# Side-chain replacements in a minibinder against the BPP1579 RCK domain

The starting design was a 68-residue minibinder with three helices, and it had no well-defined position on its target, the RCK C-terminal domain of the uncharacterized transporter BPP1579 from Bordetella parapertussis.

Target: VPDARALNIPLDQAEILVTNKEVTGRPLKTFRGSELAGQIQLQRVERSGVPLPIGLETTLQKRDVLFVTGLQPAVSKAGEIFGV

Starting design: HFFRRFFRLSARFGPEERRSFRRLRSVLERAVREGVDINDPRQARRYKRRVMGPNIDFDIFSDPADAQ

Predicted structure:
């Protein structure tokens, strides 16, 4: 069977507005090792329209915007976790 | 409830983000060709760790102990 280079991997990129208060105030390092780690990548965080330096001790606040790339179902799940 | 993700997909994803997207896609395509089930989070994480190694440090969701 020929190798089908038409493999459809459903990737997505999204801006997720942080609205879930349960994730605010926690350092980003507390999300390490999540199930999503192999399926998404956090590209950037913006606060008030300005890029926020990303570090392990950075805390999310409501209305921060997460720029995420990854598998479509995993990106959707990230939206449910951070922006529900 | 939160469907603004789809309505807020923005041209603000620039060249660096597009490059990162293409690299992730390439890694996942390779994983599929090697028989890895990328829809299984554990298999995807293990494979990403194996092939990305030192580059994993820009992905804060990844556990540094997973990098080799």
């Amino acid at each position: 069977v020929p190798d089908a280079r038409a493999l459809n991997i459903p990737l997505d990129q999204a801006e997720i507005l942080v609205t879930n208060k349960e994730v605010t105030g926690r350092p980003l390092k507390t999300f390490r090792g999540s199930e999503l780690a192999g399926q998404i990548q956090l590209q950037r965080v913006e606060r008030s329209g300005v890029p926020l330096p990303i570090g392990l001790e950075t805390t999310l606040q409501k209305r921060d915007v997460l720029f995420v790339t990854g598998l479509q179902p995993a990106v959707s799940k990230a939206g449910e976790i951070f922006g529900v | 409830h939160f469907f603004r993700r789809f309505f807020r997909l923005s041209a603000r994803f620039g060249p660096e983000e597009r490059r990162s997207f293409r690299r992730l896609r390439s890694v996942l395509e390779r994983a599929v060709r090697e028989g890895v089930d990328i829809n299984d989070p554990r298999q995807a994480r293990r494979y990403k760790r194996r092939v990305m190694g030192p580059n994993i440090d820009f992905d804060i969701f990844s556990d540094p102990a997973d990098a080799q």

Every structure and effect described here was computed rather than measured. Each trial altered the working design, meaning the best binder so far, and was compared with it.

## Trial 1: Asp57Ala and Ser62Ala

Introducing Asp57Ala and Ser62Ala left predicted affinity about the same. Helix 3 lost a negative charge and the following loop lost a hydroxyl, but the binder's placement stayed uncertain. Neither replacement was kept.

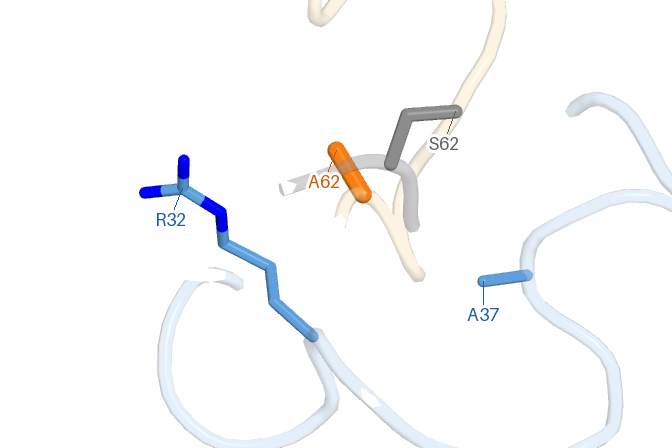
Ser62Ala is shown with the old side chain gray, the new one orange, and target Arg32 and Ala37 blue. Throughout, dashed lines are the polar contacts of just the one model drawn; some don't hold up in repeat predictions, and the text doesn't count them.

## Trial 2: Pro41Asp, Asp57Ala and Ser62Ala

According to the model, Pro41Asp, Asp57Ala and Ser62Ala left binding essentially unaffected. Pairing the two alanines with an acid in helix 2 produced no dependable contacts, so the starting design remained.

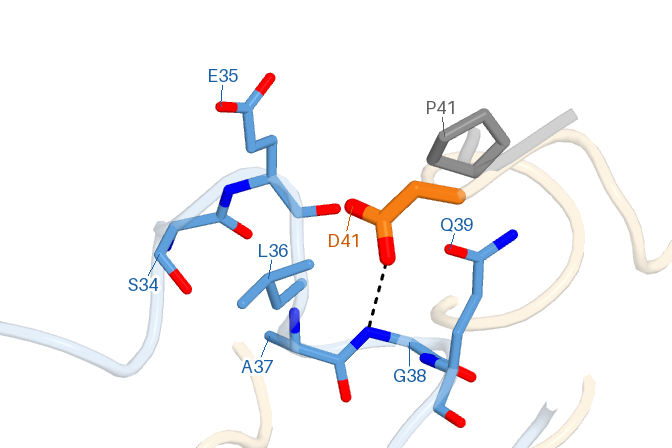
Pro41Asp is shown with target Ser34 through Gln39.

## Trial 3: Pro41Asp

With Pro41Asp alone, the binder's hold was expected to stay much the same. Removing proline frees the backbone, but the binder still had no clear position, and the replacement was set aside.

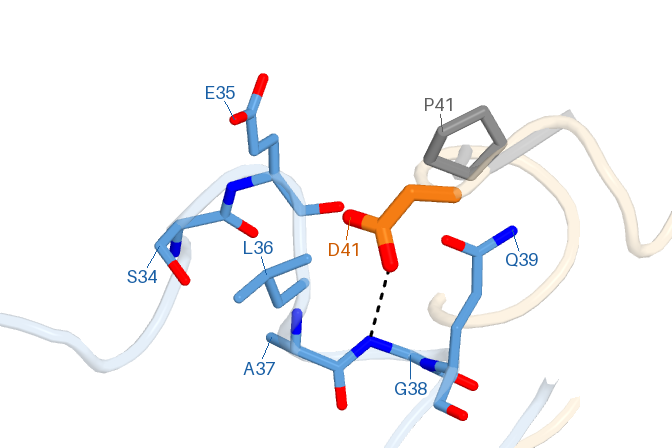
Pro41Asp is shown with target residues including Glu35, Ala37 and Gln39.

## Trial 4: Ile38Leu, Asn39Gln and Ser62Val

Ile38Leu, Asn39Gln and Ser62Val made a looser binder in the prediction and were dropped. These loop replacements moved a branch, lengthened an amide and removed a hydroxyl. No reliable contacts were available to explain the loss.

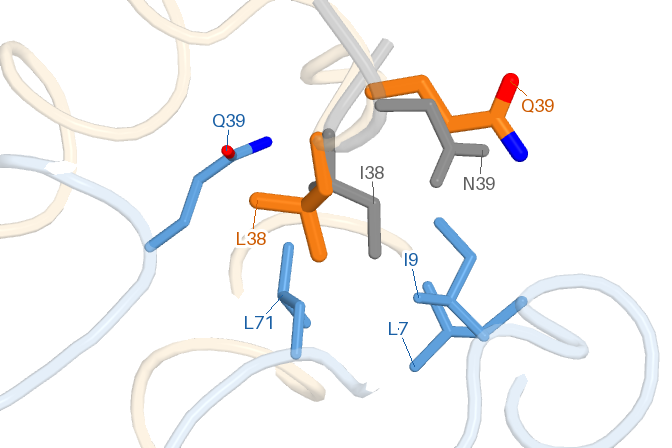
Ile38Leu and Asn39Gln are shown with target Leu7, Ile9, Gln39 and Leu71.

## Trial 5: Arg5Phe, Arg25Asn and Ile38Tyr

Introducing Arg5Phe, Arg25Asn and Ile38Tyr kept computed affinity roughly level. Two loop positions became aromatic and helix 1 lost a positive charge, without settling the binder. None was retained.

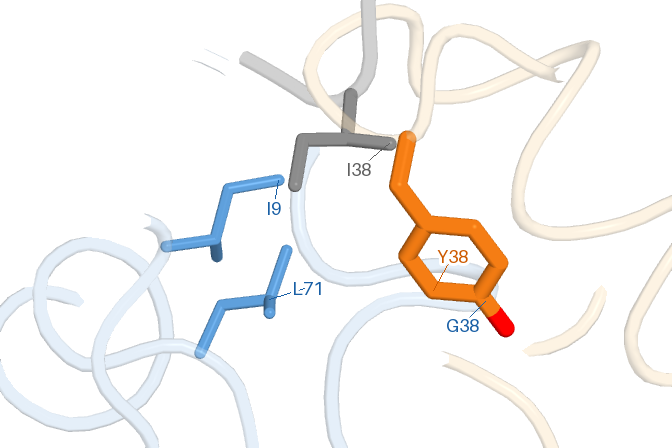
Ile38Tyr is shown with target Ile9, Gly38 and Leu71.

## Trial 6: Phe2Tyr

According to the model, Phe2Tyr made little difference to binding. The extra hydroxyl in the N-terminal loop brought no trustworthy contact and was not kept.

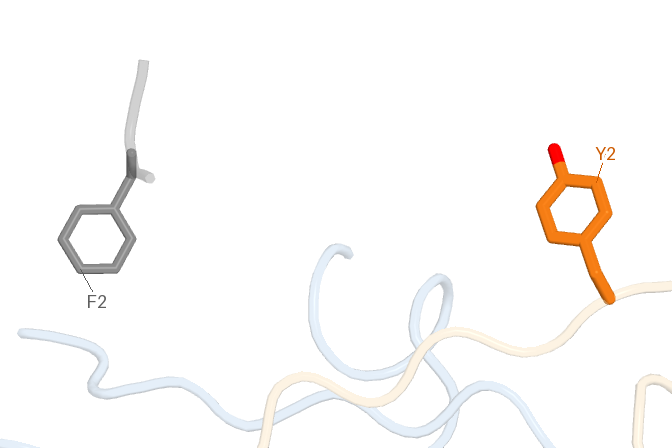
Phe2Tyr is shown with the old binder overlaid on the new pose and no target residue close enough to draw.

## Trial 7: Leu24His, Ile38Ser and Ile60Trp

With Leu24His, Ile38Ser and Ile60Trp present, the predicted hold loosened. Two hydrophobic positions, in helix 1 and a loop, became polar, while helix 3 gained a bulky ring. Uncertain placement left the cause open, and all three were discarded.

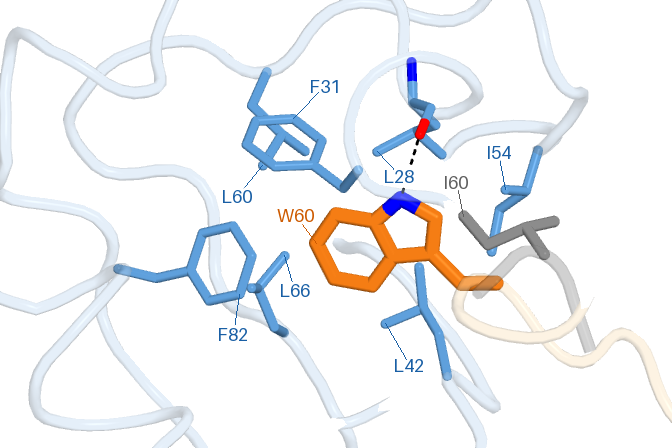
Ile60Trp is shown with target Leu28, Phe31, Leu42 and Phe82.

## Trial 8: Arg12Ile, Ile60Tyr and Phe61Leu

Arg12Ile, Ile60Tyr and Phe61Leu made the modelled binder neither tighter nor looser. One loop lost a charge, helix 3 gained a ring and the adjacent loop lost one. The pose remained unresolved, and the starting design stayed.

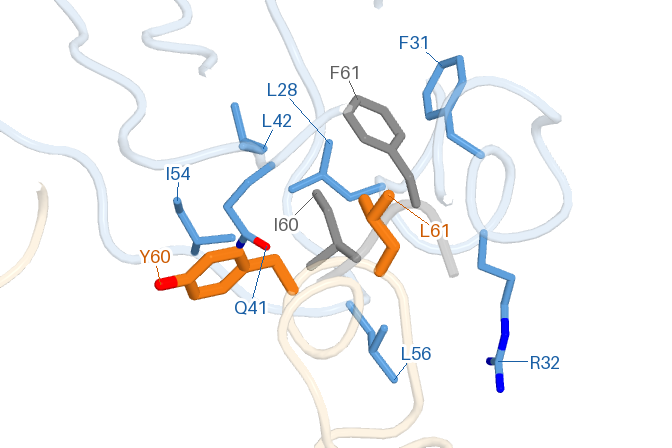
Phe61Leu and Ile60Tyr are shown with target Leu28, Phe31 and Leu42, the old binder overlaid on the new pose.

## Trial 9: Arg45Phe, Asp57Ala and Ser62Ala

Introducing Arg45Phe, Asp57Ala and Ser62Ala raised predicted affinity, and all three entered the working design. The binder now took a defined position. Its Ala57 formed a backbone-to-backbone hydrogen bond with target Leu42, and the backbone of its Ala62 bonded to target Arg32.

The alanines alone had changed little in trial 1, so Arg45Phe made the difference in their company. Yet this helix 2 ring only grazed target Ala37 and Gly38, too little contact to explain the gain readily.

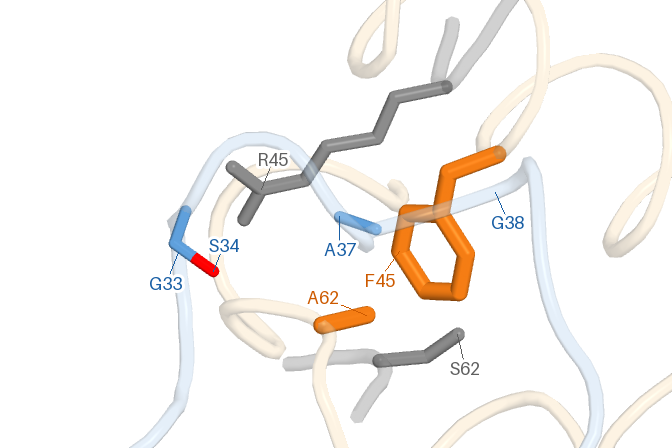
Arg45Phe and Ser62Ala are shown with target Gly33, Ser34, Ala37 and Gly38.

## Trial 10: Gly14Thr

According to the model, Gly14Thr slightly increased binding, and it was kept. The loop glycine had lacked a steady partner, whereas threonine brushed target Arg44. Threonine permits fewer backbone shapes and may have steadied the loop.

Elsewhere, binder Phe21 and Leu24 gained packing against target Asp12 and Leu11, respectively. Other contacts lapsed, including binder Ser20's hydrogen bond to target Gln41, and binder Arg12 approached the similarly charged target Arg44.

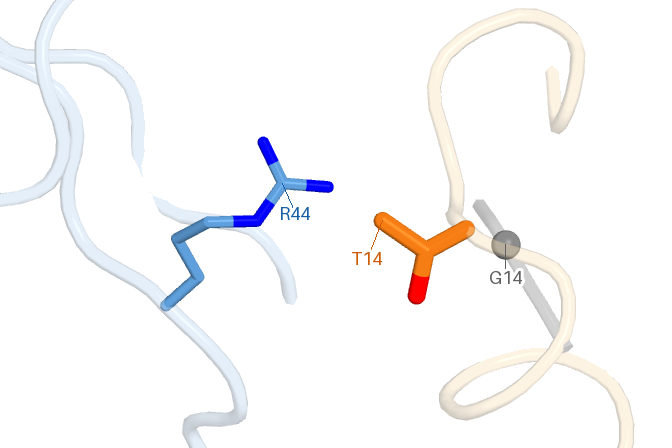
Gly14Thr is shown with target Arg44.

## Trial 11: Leu9Gly, Leu24Thr and Pro41Asp

Leu9Gly, Leu24Thr and Pro41Asp gave a binder predicted to be tighter, and all were carried forward. Binder Thr24 preserved the packing on target Leu11 and added a hydrogen bond to target Gln41, a double role suited to its methyl and hydroxyl groups. Binder Asp41 likewise kept proline's contact with target Gln39 while adding a hydrogen bond. In the loop, Leu9Gly gave up only glancing contacts.

The new bonds plausibly helped, though no single replacement can take credit. Pro41Asp had done little before the binder had a defined position.

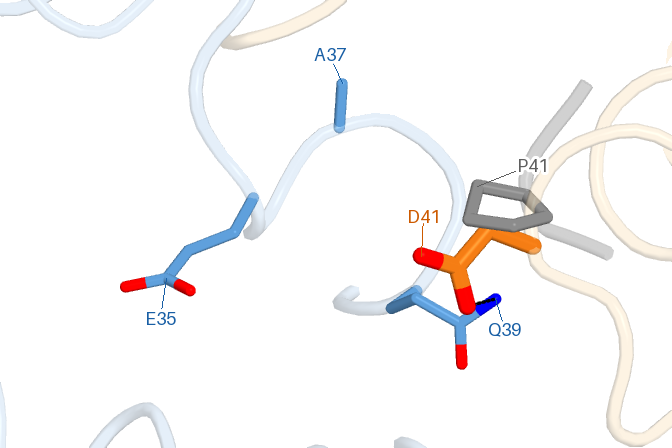
Pro41Asp is shown with target Glu35, Ala37 and Gln39.

## Trial 12: Lys48Ala and Asp59Glu

With Lys48Ala and Asp59Glu present, the computed hold tightened, and both joined the working design. In helix 3, Asp59 had scarcely reached target Arg32, but Glu59 bonded to it through the backbone, while binder Ala62 lost its bond there. In helix 2, Ala48 gave up lysine's faint contact with target Gly38.

Binder Phe45 now also rested on target Gln39 and Ile40, and binder Asp41 on target Leu71. Closer seating of helix 2 may therefore have contributed.

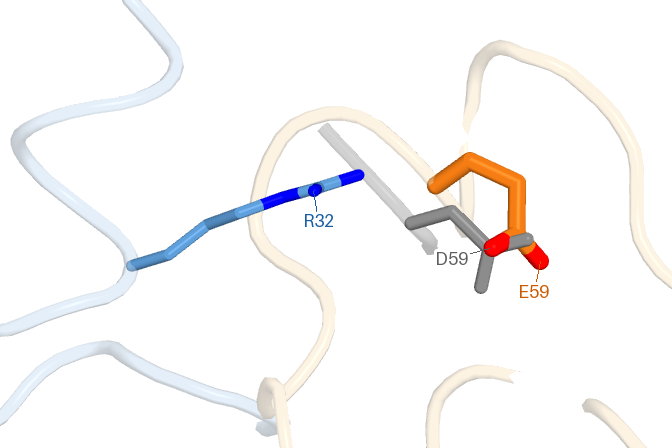
Asp59Glu is shown with target Arg32.

## Trial 13: Asp41Pro and Phe45Arg

Introducing Asp41Pro and Phe45Arg sharply lowered predicted affinity, so both reversions were rejected. Phenylalanine had lain across target Gly38, Gln39 and Ile40, whereas arginine merely skimmed the glycine. Proline kept contact with target Gln39 but lost target Leu71, and binder Thr24's hydrogen bond also vanished. Together with trial 9, this suggested that a flat, uncharged ring suited this target loop better than a flexible cation.

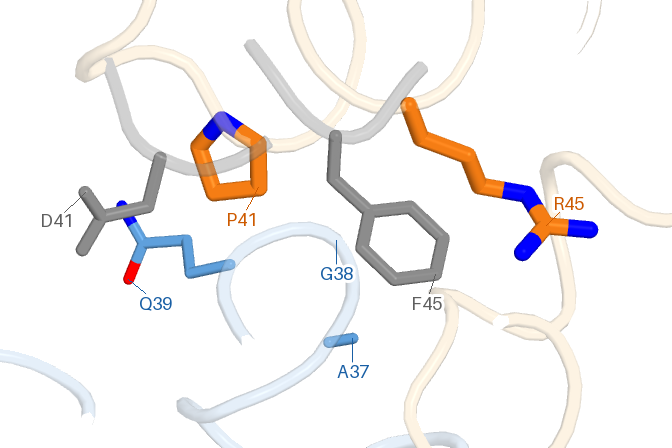
Asp41Pro and Phe45Arg are shown with target Ala37, Gly38 and Gln39, the old binder overlaid on the new pose.

## Trial 14: Arg8His, Leu28Arg and Phe61Leu

According to the model, Arg8His, Leu28Arg and Phe61Leu greatly decreased binding. The defined pose disappeared, and none was kept. Binder Phe61 had nestled among target Leu28, Phe31, Ile40, Leu42 and Phe82. The binder's own Leu28, in helix 1, had covered target Ile9, while its loop residue Arg8 had made only light contacts.

Underfilling the hydrophobic cluster or placing a charge against isoleucine could each have been costly. Phe61Leu had been tolerated in trial 8, but with no established interface to lose.

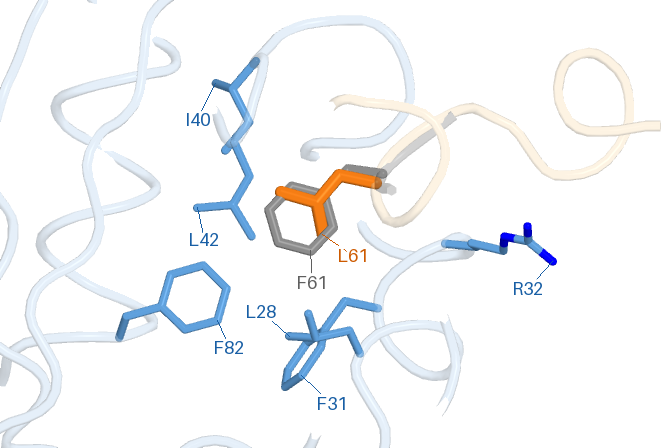
Phe61Leu is shown with target Leu28, Phe31, Ile40, Leu42 and Phe82.

## Trial 15: Ile38Lys and Ala57Leu

With Ile38Lys and Ala57Leu present, the predicted hold loosened drastically, and both were dropped. Lysine exchanged isoleucine's packing on target Ile9 for a salt bridge with target Asp3 and a backbone hydrogen bond to target Arg5. Leucine touched target Gln41, Leu42 and Gln43 but lost alanine's backbone bond to that Leu42. Distant contacts changed too, suggesting that the binder had shifted into a poorer fit despite its new partners.

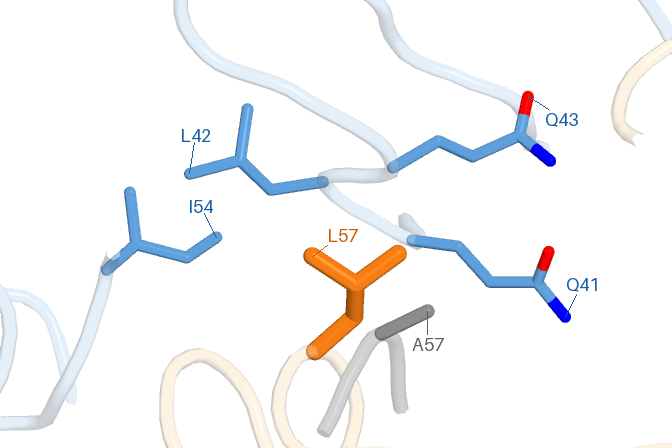
Ala57Leu is shown with target Gln41, Leu42, Gln43 and Ile54.

## Trial 16: Phe7Tyr and Thr14Trp

Phe7Tyr and Thr14Trp made a far looser binder in the model and were discarded. Both loop positions had been peripheral, Phe7 near target Ala14 and Glu15, and Thr14 near target Arg44. Those light contacts did not explain why the pose was lost, although tryptophan may have been too bulky.

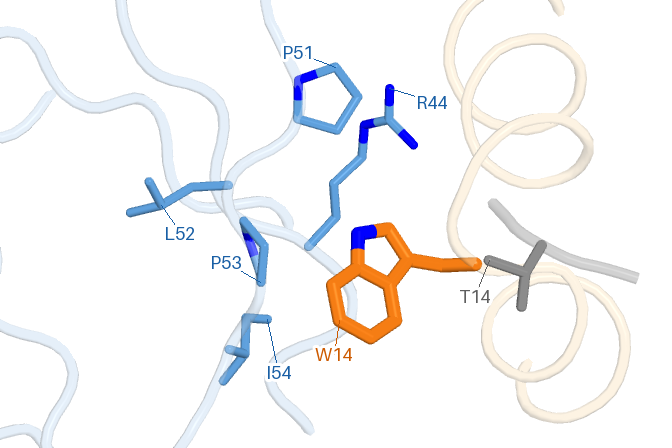
Thr14Trp is shown with target Arg44 and Pro51 through Ile54, the old binder overlaid on the new pose.

## Trial 17: Thr24Gln, Glu29His and Ile60Trp

Introducing Thr24Gln, Glu29His and Ile60Trp lowered computed affinity steeply, leaving no reliable pose, and the working design stood. In helix 1, Thr24 had engaged target Leu11 and Gln41, and Glu29 had met target Ile9. Binder Ile60 had fitted against target Leu28, Leu42, Gly55 and Leu56. Crowding by tryptophan would agree with trial 7, but neither trial isolated it.

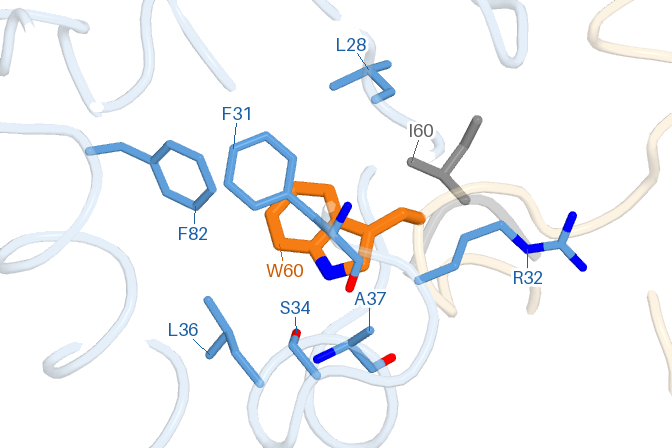
Ile60Trp is shown with target Leu28, Phe31, Arg32 and Phe82.

## The final design and what the target wants

The best design came from trial 12 and carried Leu9Gly, Gly14Thr, Leu24Thr, Pro41Asp, Arg45Phe, Lys48Ala, Asp57Ala, Asp59Glu and Ser62Ala. It was predicted to bind far better than the start, with moderate confidence in its interface.

Final design: HFFRRFFRGSARFTPEERRSFRRTRSVLERAVREGVDINDDRQAFRYARRVMGPNIAFEIFADPADAQ

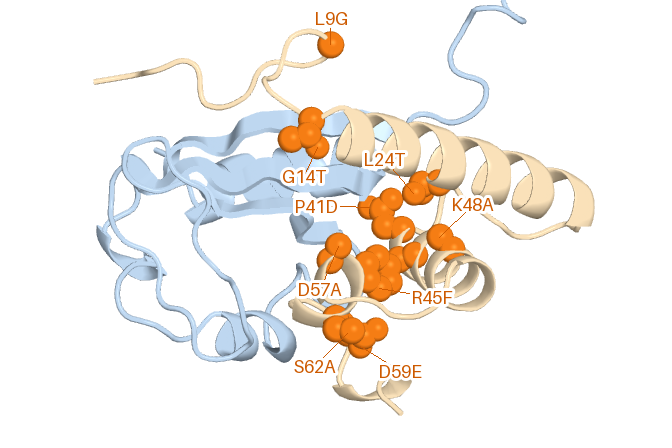
The final complex is shown with the target pale blue, the binder pale orange and the replaced side chains as orange spheres.

The predictions favored a binder that covered two hydrophobic areas: Ile60 and Phe61 met the cluster around target Leu28 and Leu42, while binder Phe21, Leu28 and Ile38 lay along target Ile9 and Leu11. An aromatic ring at binder position 45, against target Gly38 through Ile40, had the clearest support among the retained replacements.

Around these, the favored design used short polar side chains at positions 24 and 41 to meet target glutamines, threonine at 14, and a small residue at 57, where the backbones paired. Binder Arg12 formed salt bridges with target Glu15 and Glu46, and binder Glu17 with target Arg44, though their value was not tested separately.

The predictions cautioned against positive charges at binder positions 28, 38 and 45, tryptophan at 14 or 60, added bulk at 57 and removal of the ring at 61. Most of those warnings came from combined replacements, so the individual causes remained inferences.